User: The target is the regulatory protein RecX from Clostridia, possibly one domain of it, and the binder is a 78-residue minibinder. Structures and outcomes alike are computed here; nothing has been measured in a laboratory.
Target sequence: MMVTAVIPVDKRKSKVFLEEGFAFVLYRGEVERYRIEEGRELEDTVYEEILRDILCPRSKEYALHLLKDAGKTEKWMKEKLGKAGYPKEAVEYAVNFLKEYHFLDDNAYAQSYVRSYAGKKSRRQMVYEMQQKGVDPSYIEEALDQSPVDEEESARQALARRLKGKQEASYQEKGRLAAFLGRKGYSFEVINRVLREIKTAENQD
Starting binder sequence: MDLEELFKKVKKLAKDGKFSEKIARALLAYAIRKRYENMREFGGKDPKKEKEVNKLSNKIEKLLIEIIEIARKKKKKK

A model of the two together, with the target as the first chain:
């Protein structure tokens, strides 16, 4: 593979470009060690050595650094490592290592998510958000089944926070409350049931 | 107690089913995070320190992986 550019990104690191475009980031000492220069061929065996001995270990170390504060999904990790400039092989190496030692686990992520948000979000909202994070639908379904969400109680609590202690609402106010609960992802049946529990005022307030 | 002697004792505990795989995985994550921090500080600046940290970190991570494998095998037998 032909090296088409070597571009410094800071005092310590350079981007290496091949015929296909951006390939990877190395320390400048590593660029020198492997004799990586614009206009030189990078032999496939040298590339595989760089991948095995530098990029794969480094991507793994960076991935664990990214995980120290909160759990993340496999999709999130792949995106972050790709944006950091790691080639696909190094990203896959890091993600496989993390899964092997249980530092990434989308099933566990789904279960923790449901425990944190049961009673605070509708089932529909939780499914949507976990799907956006790339969690397999089977893990989402299992997590919701193992920790059943009382949709009516969840909606009732959201409604109580909106009402701020009021115990009555006009028909017009109930319409706005229905729209509010709809935006939170509650079904028509749940919305109607919880709104019936609020007394209807004769006059608008 | 030096590192070799410590790991011999921990391996024996793992073989006896008295060392948690979960703890060993937490220690592995800690070791890798410390390696990352050290490389951020002097990677590309100090080749001698870089080589020393890599050598020690490789040894520690290898030993922790061995302990994890021992703990997994002991659990699998039960």
């Amino acid at each position: 593979m032909m090296v088409t550019a070597v571009i410094p990104v800071d005092k310590r690191k350079s981007k290496v470009f091949l015929e296909e475009g951006f390939a990877f980031v190395l320390y400048r000492g590593e660029v020198e060690r492997y004799r990586i220069e614009e206009g030189r061929e990078l032999e496939d065996t040298v590339y595989e050595e760089i991948l095995r001995d530098i990029l794969c270990p480094r991507s793994k170390e960076y991935a664990l650094h990214l995980l120290k504060d909160a759990g993340k999904t496999e999709k999130w990790m792949k995106e972050k490592l790709g944006k950091a400039g790691y080639p696909k092989e190094a990203v896959e190496y890091a993600v496989n290592f993390l899964k092997e030692y249980h530092f990434l686990d989308d099933n566990a992520y789904a279960q923790s998510y449901v425990r944190s948000y049961a009673g605070k979000k509708s089932r529909r909202q939780m499914v949507y958000e976990m799907q956006q994070k790339g969690v397999d639908p089977s893990y989402i379904e299992e997590a919701l089944d193992q920790s059943p969400v009382d949709e009516e109680e969840s909606a009732r609590q959201a409604l109580a926070r909106r009402l701020k202690g009021k115990q009555e609402a006009s028909y017009q106010e109930k319409g706005r409350l229905a729209a509010f609960l709809g935006r939170k992802g509650y079904s028509f049946e749940v919305i109607n049931r919880v709104l019936r529990e609020i007394k209807t005022a004769e006059n608008q307030d | 107690m030096d590192l070799e002697e410590l790991f011999k004792k921990v391996k024996k505990l793992a073989k006896d089913g008295k060392f948690s795989e979960k703890i060993a995985r937490a220690l592995l994550a800690y070791a890798i995070r410390k390696r990352y921090e050290n490389m951020r500080e002097f990677g590309g600046k100090d080749p001698k320190k870089e080589k020393e940290v890599n050598k020690l970190s490789n040894k520690i991570e290898k030993l922790l992986i061995e302990i994890i494998e021992i703990a997994r095998k002991k659990k699998k037998k039960k």
Take Y36->H + K45->Q first. What do the old residues touch?

Model: Y36, on the binder's helix 2, packs against the target's E61, Y62 and H65. K45, in the loop after that helix, lies against the target's R12, a positive charge facing another. The pair comes out far behind the starting design in the prediction, so the start remains the current lead. Neither new residue is placed reliably. Histidine is smaller and more polar than tyrosine, which may weaken the packing, but the pair can't say which substitution does the harm.

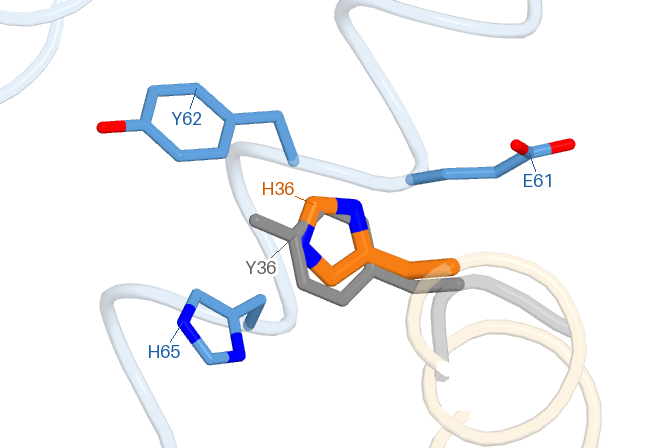
Y36->H beside the target's E61, Y62 and H65, with the old side chain gray, the new one orange and the target's residues blue. Each close-up shows one of several predicted models, with close polar atoms joined by dashes; the text goes by what most predictions agree on, which may be fewer bonds.

User: Now R25->A, also on helix 2. What is the arginine doing there?

Model: Its side chain hydrogen-bonds to the backbone of the target's Y101 and packs on Y101, H102 and F103. With alanine, computed binding goes down sharply, and the lead is unchanged. The model no longer settles on a dependable position for residue 25. This variant has only one substitution, so the loss belongs to it. Alanine is probably too short to replace either the packing or the hydrogen bond.

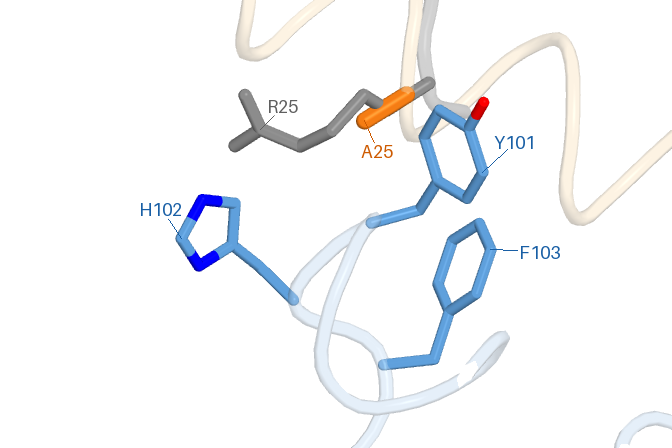
R25->A laid onto the earlier design's pose, near the target's Y101, H102 and F103.

User: Next is R40->W, near the end of helix 2. Does the arginine's side chain matter to the target?

Model: The contact listed for R40 comes from its backbone, which hydrogen-bonds to the target's R12. Even so, the predicted effect of tryptophan is strongly negative, and R40 stays. W40 hardly meets R12, and two neighbors lose their hold on it as well: M39 its backbone hydrogen bond, K45 its packing. A likely reading is that the bulky ring disturbs how this stretch of the binder sits around R12.

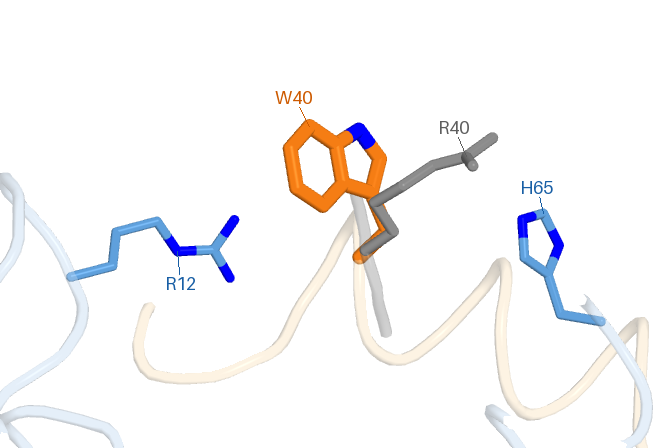
R40->W with the target's R12 and H65.

User: What about Y36->F + G43->S? The first removes only a hydroxyl; the second adds a small polar side chain in the loop.

Model: Y36 has the E61, Y62 and H65 packing described before, and G43 offers a backbone hydrogen bond to the target's R12. This variant is a plain predicted loss, so neither substitution is kept. Yet F36 packs on the same three residues, and S43 keeps the bond to R12 while also touching the target's Y27. M39's backbone bond to R12 disappears, which may contribute. The contacts don't show whether the missing hydroxyl or the serine costs more.

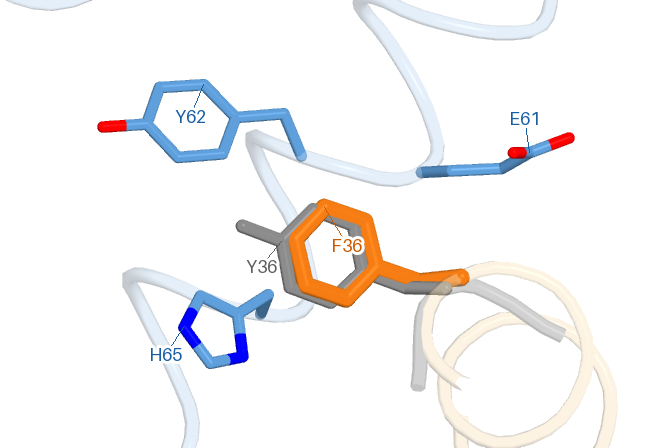
Y36->F against the target's E61, Y62 and H65.

User: Then P47->Y, at the start of helix 3. Does the proline touch anything?

Model: It has no steady contact with the target. Tyrosine comes out plainly ahead in the prediction, so Y47 is carried forward and the design containing it becomes the current lead. The new ring packs on the target's R33, and an aromatic face against an arginine is a favorable pairing. The binder's E69 also no longer sits near the target's E100, which removes a clash of like charges. The new packing is the likelier source of the gain, though that is an inference.

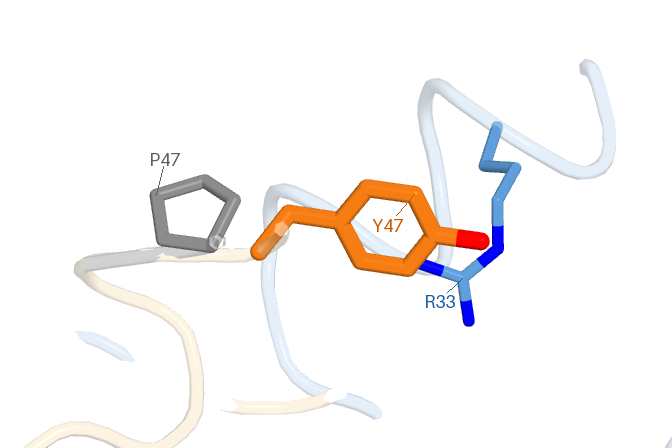
P47->Y reaching the target's R33.

User: With Y47 in place, consider R35->E + I65->V. What are the old partners?

Model: R35, on helix 2, packs on the target's E61 and forms a salt bridge with it. I65, on helix 3, packs on the target's Y101. The variant falls far behind the current lead, and both old residues stay. Neither replacement gets a trustworthy position. Glutamate would set a negative charge against the negative E61, a plausible cause of trouble, whereas isoleucine to valine is only a small trim. Still, the two were changed together, so the blame isn't proven.

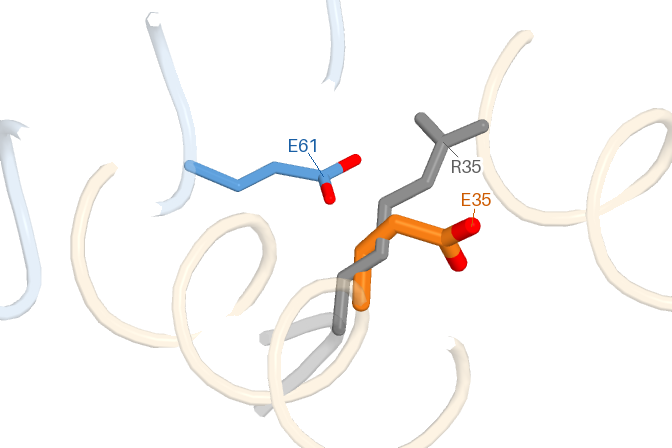
R35->E facing the target's E61.

User: And Y36->I + E50->Y? One swaps an aromatic for a branched aliphatic; the other puts an aromatic on helix 3.

Model: Y36 still packs on E61, Y62 and H65 of the target, while E50 sits near the target's E30, negative beside negative. Computed binding drops by a large margin, and the lead stands. The predicted complex gives no firm placement for either new side chain. Isoleucine is greasy but lacks tyrosine's flat ring and hydroxyl, which may matter beside this mixed surface. Y50 could share the fault.

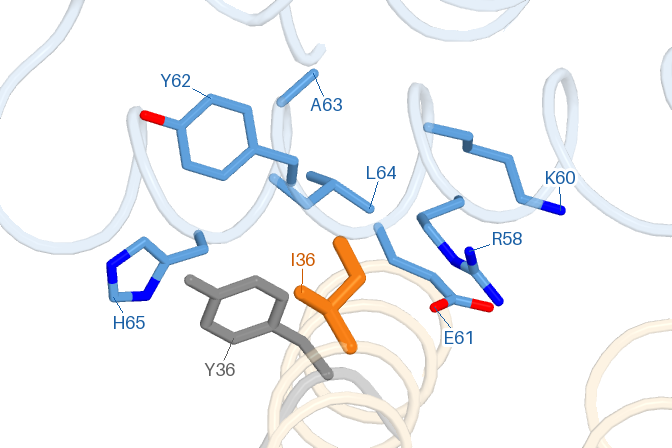
Y36->I laid onto the earlier design's pose, among the target's R58, K60, E61, Y62, A63, L64 and H65.

User: A29->L keeps helix 2 greasy but makes the side chain larger. What does A29 meet?

Model: It packs on the target's F103. Leucine is far behind in the prediction, so A29 remains. On paper the contacts look richer: L29 reaches both L64 and F103, the binder's R33 bonds to the backbone of the target's L67, and R72 packs on Y101. Against that, the binder's L28 loses its packing on Y101. The tally doesn't explain so large a drop; crowding by the bigger side chain is a reasonable guess.

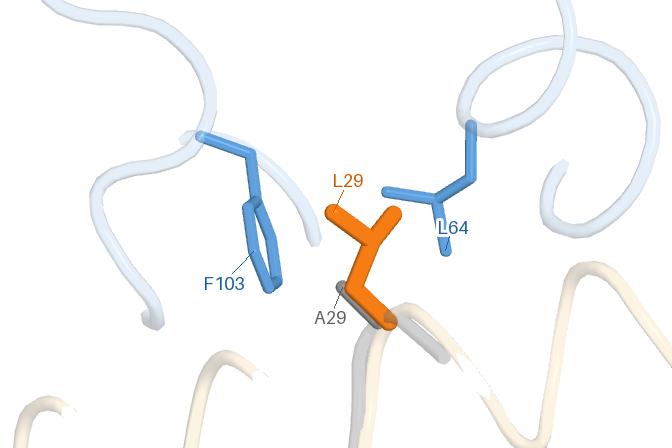
A29->L with the target's L64 and F103.

User: What happens with R25->L + G43->L, which puts leucine in both the helix and the loop?

Model: R25 starts with its hydrogen bond to the Y101 backbone and its packing on Y101, H102 and F103; G43 starts with its backbone bond to R12. The result is a large predicted loss, and neither leucine is adopted. L25 keeps only Y101. L43 packs on the target's Y27 and R58 but gives up the bond to R12. Leucine can't make the side-chain hydrogen bond that arginine makes, which may be part of the cost, though the two changes can't be separated.

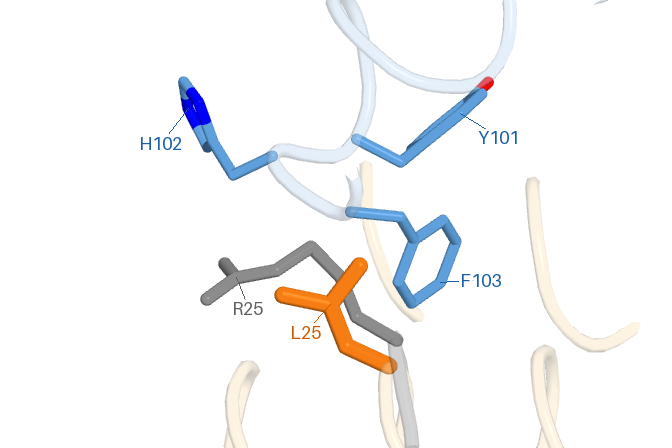
R25->L by the target's Y101, H102 and F103.

User: Perhaps an aromatic at 25 suits that patch: R25->Y + K45->W. Where do things stand before the change?

Model: R25 has the same hold on Y101, H102 and F103, and K45 packs on R12 despite the matching charge. The pair comes out behind, a plain loss rather than a large one, and the lead keeps R25 and K45. Y25 still packs on Y101 and H102 but misses F103 and the backbone bond; W45 still packs on R12. Losing part of arginine's grip may explain the drop, with W45's share unknown.

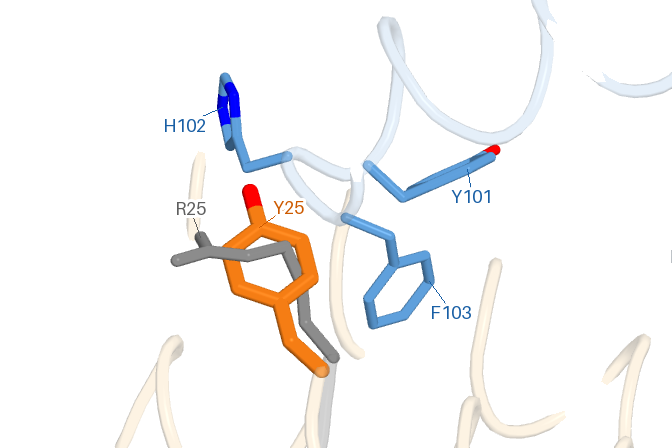
R25->Y with the target's Y101, H102 and F103.

User: Now reverse the charge at one site and keep it at the other: R25->E + R40->K.

Model: R25's contacts are as before, and R40 contributes its backbone bond to R12. This time the prediction shows essentially no change, so the variant isn't adopted. E25 packs on Y101 and H102 and hydrogen-bonds to H102, while K40 keeps the backbone bond to R12. The new polar contact may make up for what arginine gave, suggesting that site 25 doesn't strictly need a positive charge.

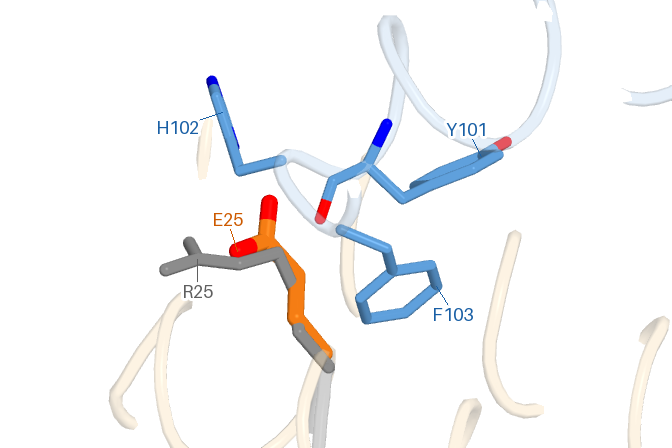
R25->E near the target's Y101, H102 and F103.

User: What of R25->K + Y47->P, which keeps the charge at 25 but restores the original proline at 47?

Model: At stake are R25's contacts with Y101, H102 and F103, and Y47's packing on the target's R33. The predicted effect is strongly negative, and the lead retains both residues. Neither K25 nor P47 is confidently placed. Removing Y47 undoes an earlier gain, so some loss is unsurprising, but how much lysine adds to it can't be told.

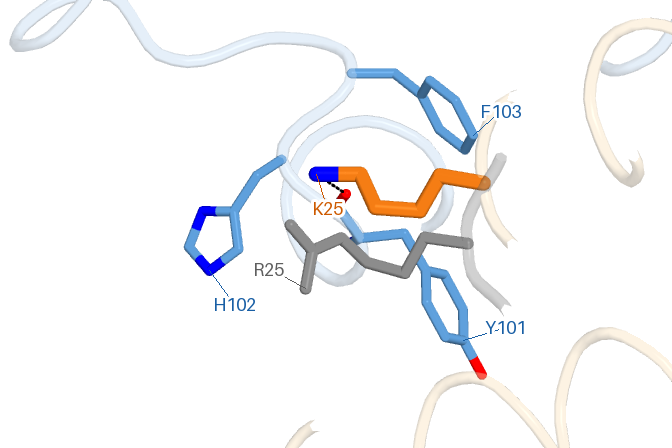
R25->K beside the target's Y101, H102 and F103.

User: Consider Y36->V + E41->D, both on helix 2. Is E41 important?

Model: E41 only grazes the target's R12, whereas Y36 packs on E61, Y62 and H65. Computed binding goes down heavily, leaving the lead as it was. Both new residues lack a reliable pose. Valine is much smaller than tyrosine and has no ring, so lost packing at 36 is the likelier cause, without being isolated.

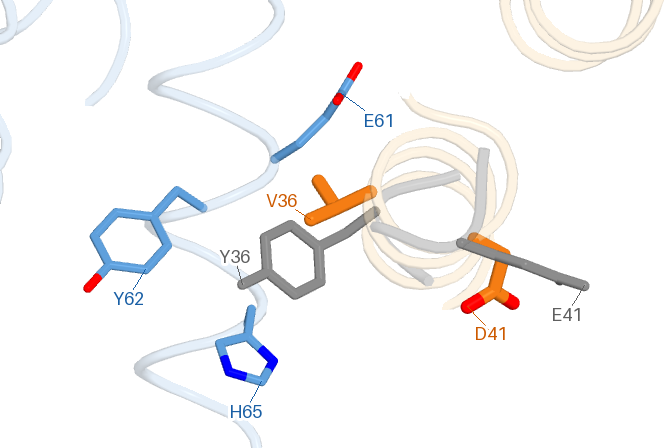
Y36->V + E41->D laid onto the earlier design's pose, near the target's E61, Y62 and H65.

User: I32->E puts a charge in the middle of helix 2. What surrounds the isoleucine?

Model: The target's K60, E61, L64 and F97 all pack against it. Glutamate alone brings a large predicted loss, so I32 stays. E32 ends up with no dependable position. A negative charge is poorly suited to the greasy L64 and F97, and it would also lie near the negative E61.

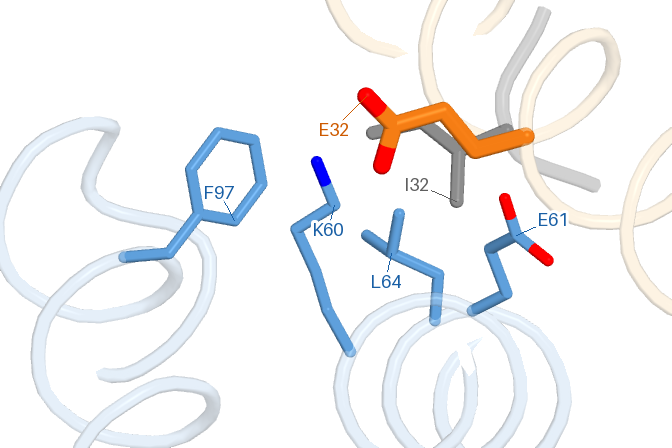
I32->E among the target's K60, E61, L64 and F97.

User: Does R33->L, one position along helix 2, lose anything important?

Model: The binder's R33 packs on the target's L64, and its side chain hydrogen-bonds to that residue's backbone. Leucine comes out level with the current lead, so arginine is kept. L33 packs on L64 and H65 instead. Added greasy contact may offset the lost hydrogen bond.

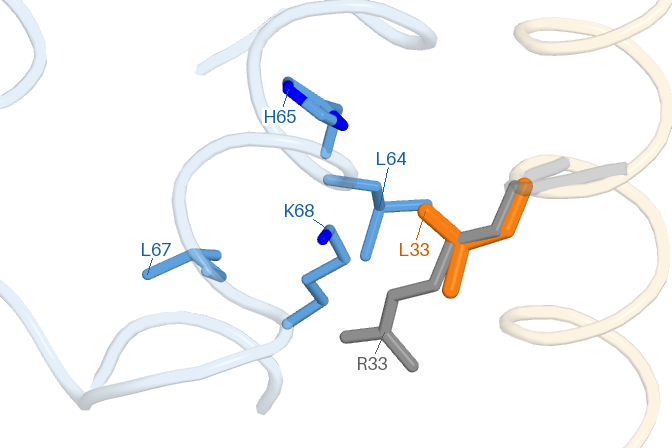
R33->L with the target's L64, H65, L67 and K68.

User: And R33->K, which preserves the positive charge at the same place?

Model: The starting contacts are the same, L64's side and its backbone. Lysine is plainly behind in the prediction and is not taken up. K33 still packs on L64 and hydrogen-bonds to the backbone of L67, so the contacts offer no clear reason. Since leucine held level here, loss of charge can't be the general rule at this site.

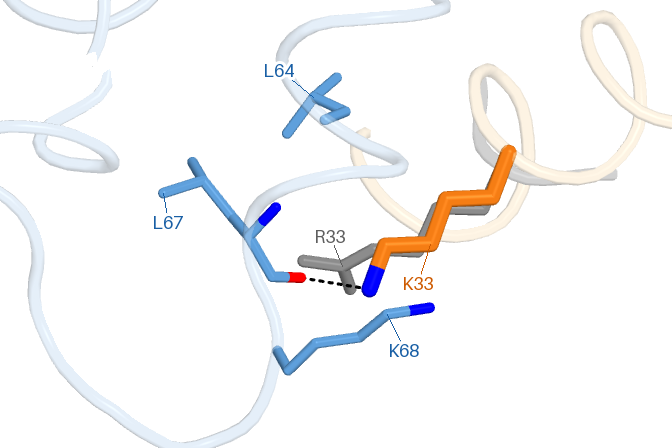
R33->K with the target's L64, L67 and K68.

User: Next, K45->E + N54->R. Both alter charge, one in the loop and one on helix 3.

Model: K45 packs on R12 with like charges close together; N54 has no steady contact with the target. The variant is a plain predicted gain, and both substitutions pass into the current lead alongside Y47. E45 packs on R12 and forms a salt bridge with it. R54 forms one with the target's E61, though it also sits near the positive R58. Opposite charges meeting at both sites probably help; the shares can't be divided.

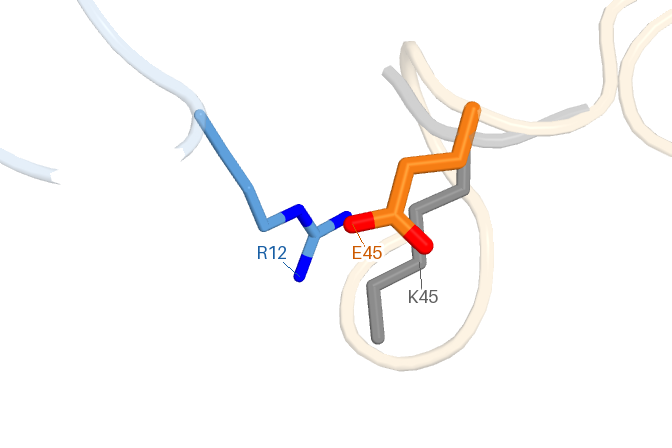
K45->E meeting the target's R12.

User: On that updated lead, what does I65->K do?

Model: I65 packs on the target's Y101 from helix 3. Lysine leaves the prediction about where it was, so I65 stays. K65 packs on both F97 and Y101 but lies near the positive K60. Its long carbon chain may supply packing that balances the unfavorable charge.

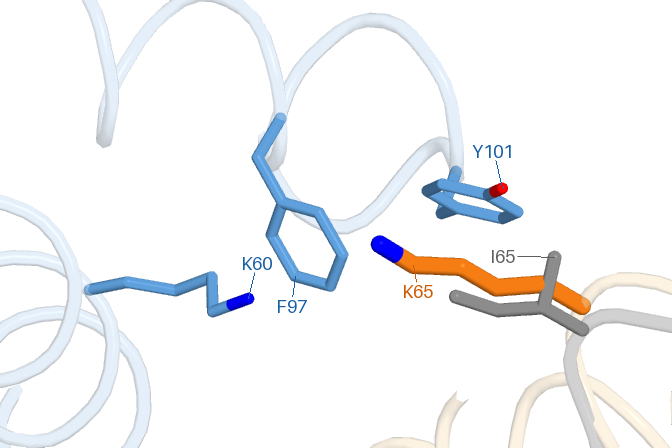
I65->K near the target's K60, F97 and Y101.

User: Which design is best overall, then?

Model: The one carrying P47->Y + K45->E + N54->R, predicted to be far better than the start.
Best binder sequence: MDLEELFKKVKKLAKDGKFSEKIARALLAYAIRKRYENMREFGGEDYKKEKEVRKLSNKIEKLLIEIIEIARKKKKKK

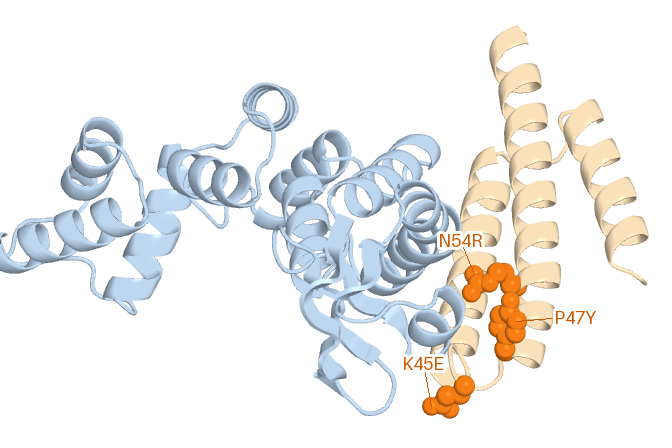
The whole final complex, target pale blue and binder pale orange, with the side chains that differ from the start as orange spheres.

User: What does this target want from a binder?

Model: The predictions favor a helix 2 that carries most of the interface. I32 should stay greasy against L64 and F97, since glutamate there fails badly. Position 29 favors a small residue; leucine is the one enlargement tried. Tyrosine suits 36, where histidine, phenylalanine, isoleucine and valine all fall behind, though always with a second change. At 25, a side chain that both packs on the Y101 to F103 patch and hydrogen-bonds looks best: alanine alone fails, while glutamate holds level alongside R40->K. Position 33 tolerates leucine but not lysine.

Charge should complement the target. An acid at 45 suits R12, and bases at 35 and 54 suit E61, although these inferences rest on paired changes. R72, never varied, pairs with E100. An aromatic at 47 gains packing on the target's R33. Position 65 accepts isoleucine or lysine. What to avoid is a charge in the greasy center, extra bulk at 29, or tryptophan at 40, where the binder's backbone holds R12.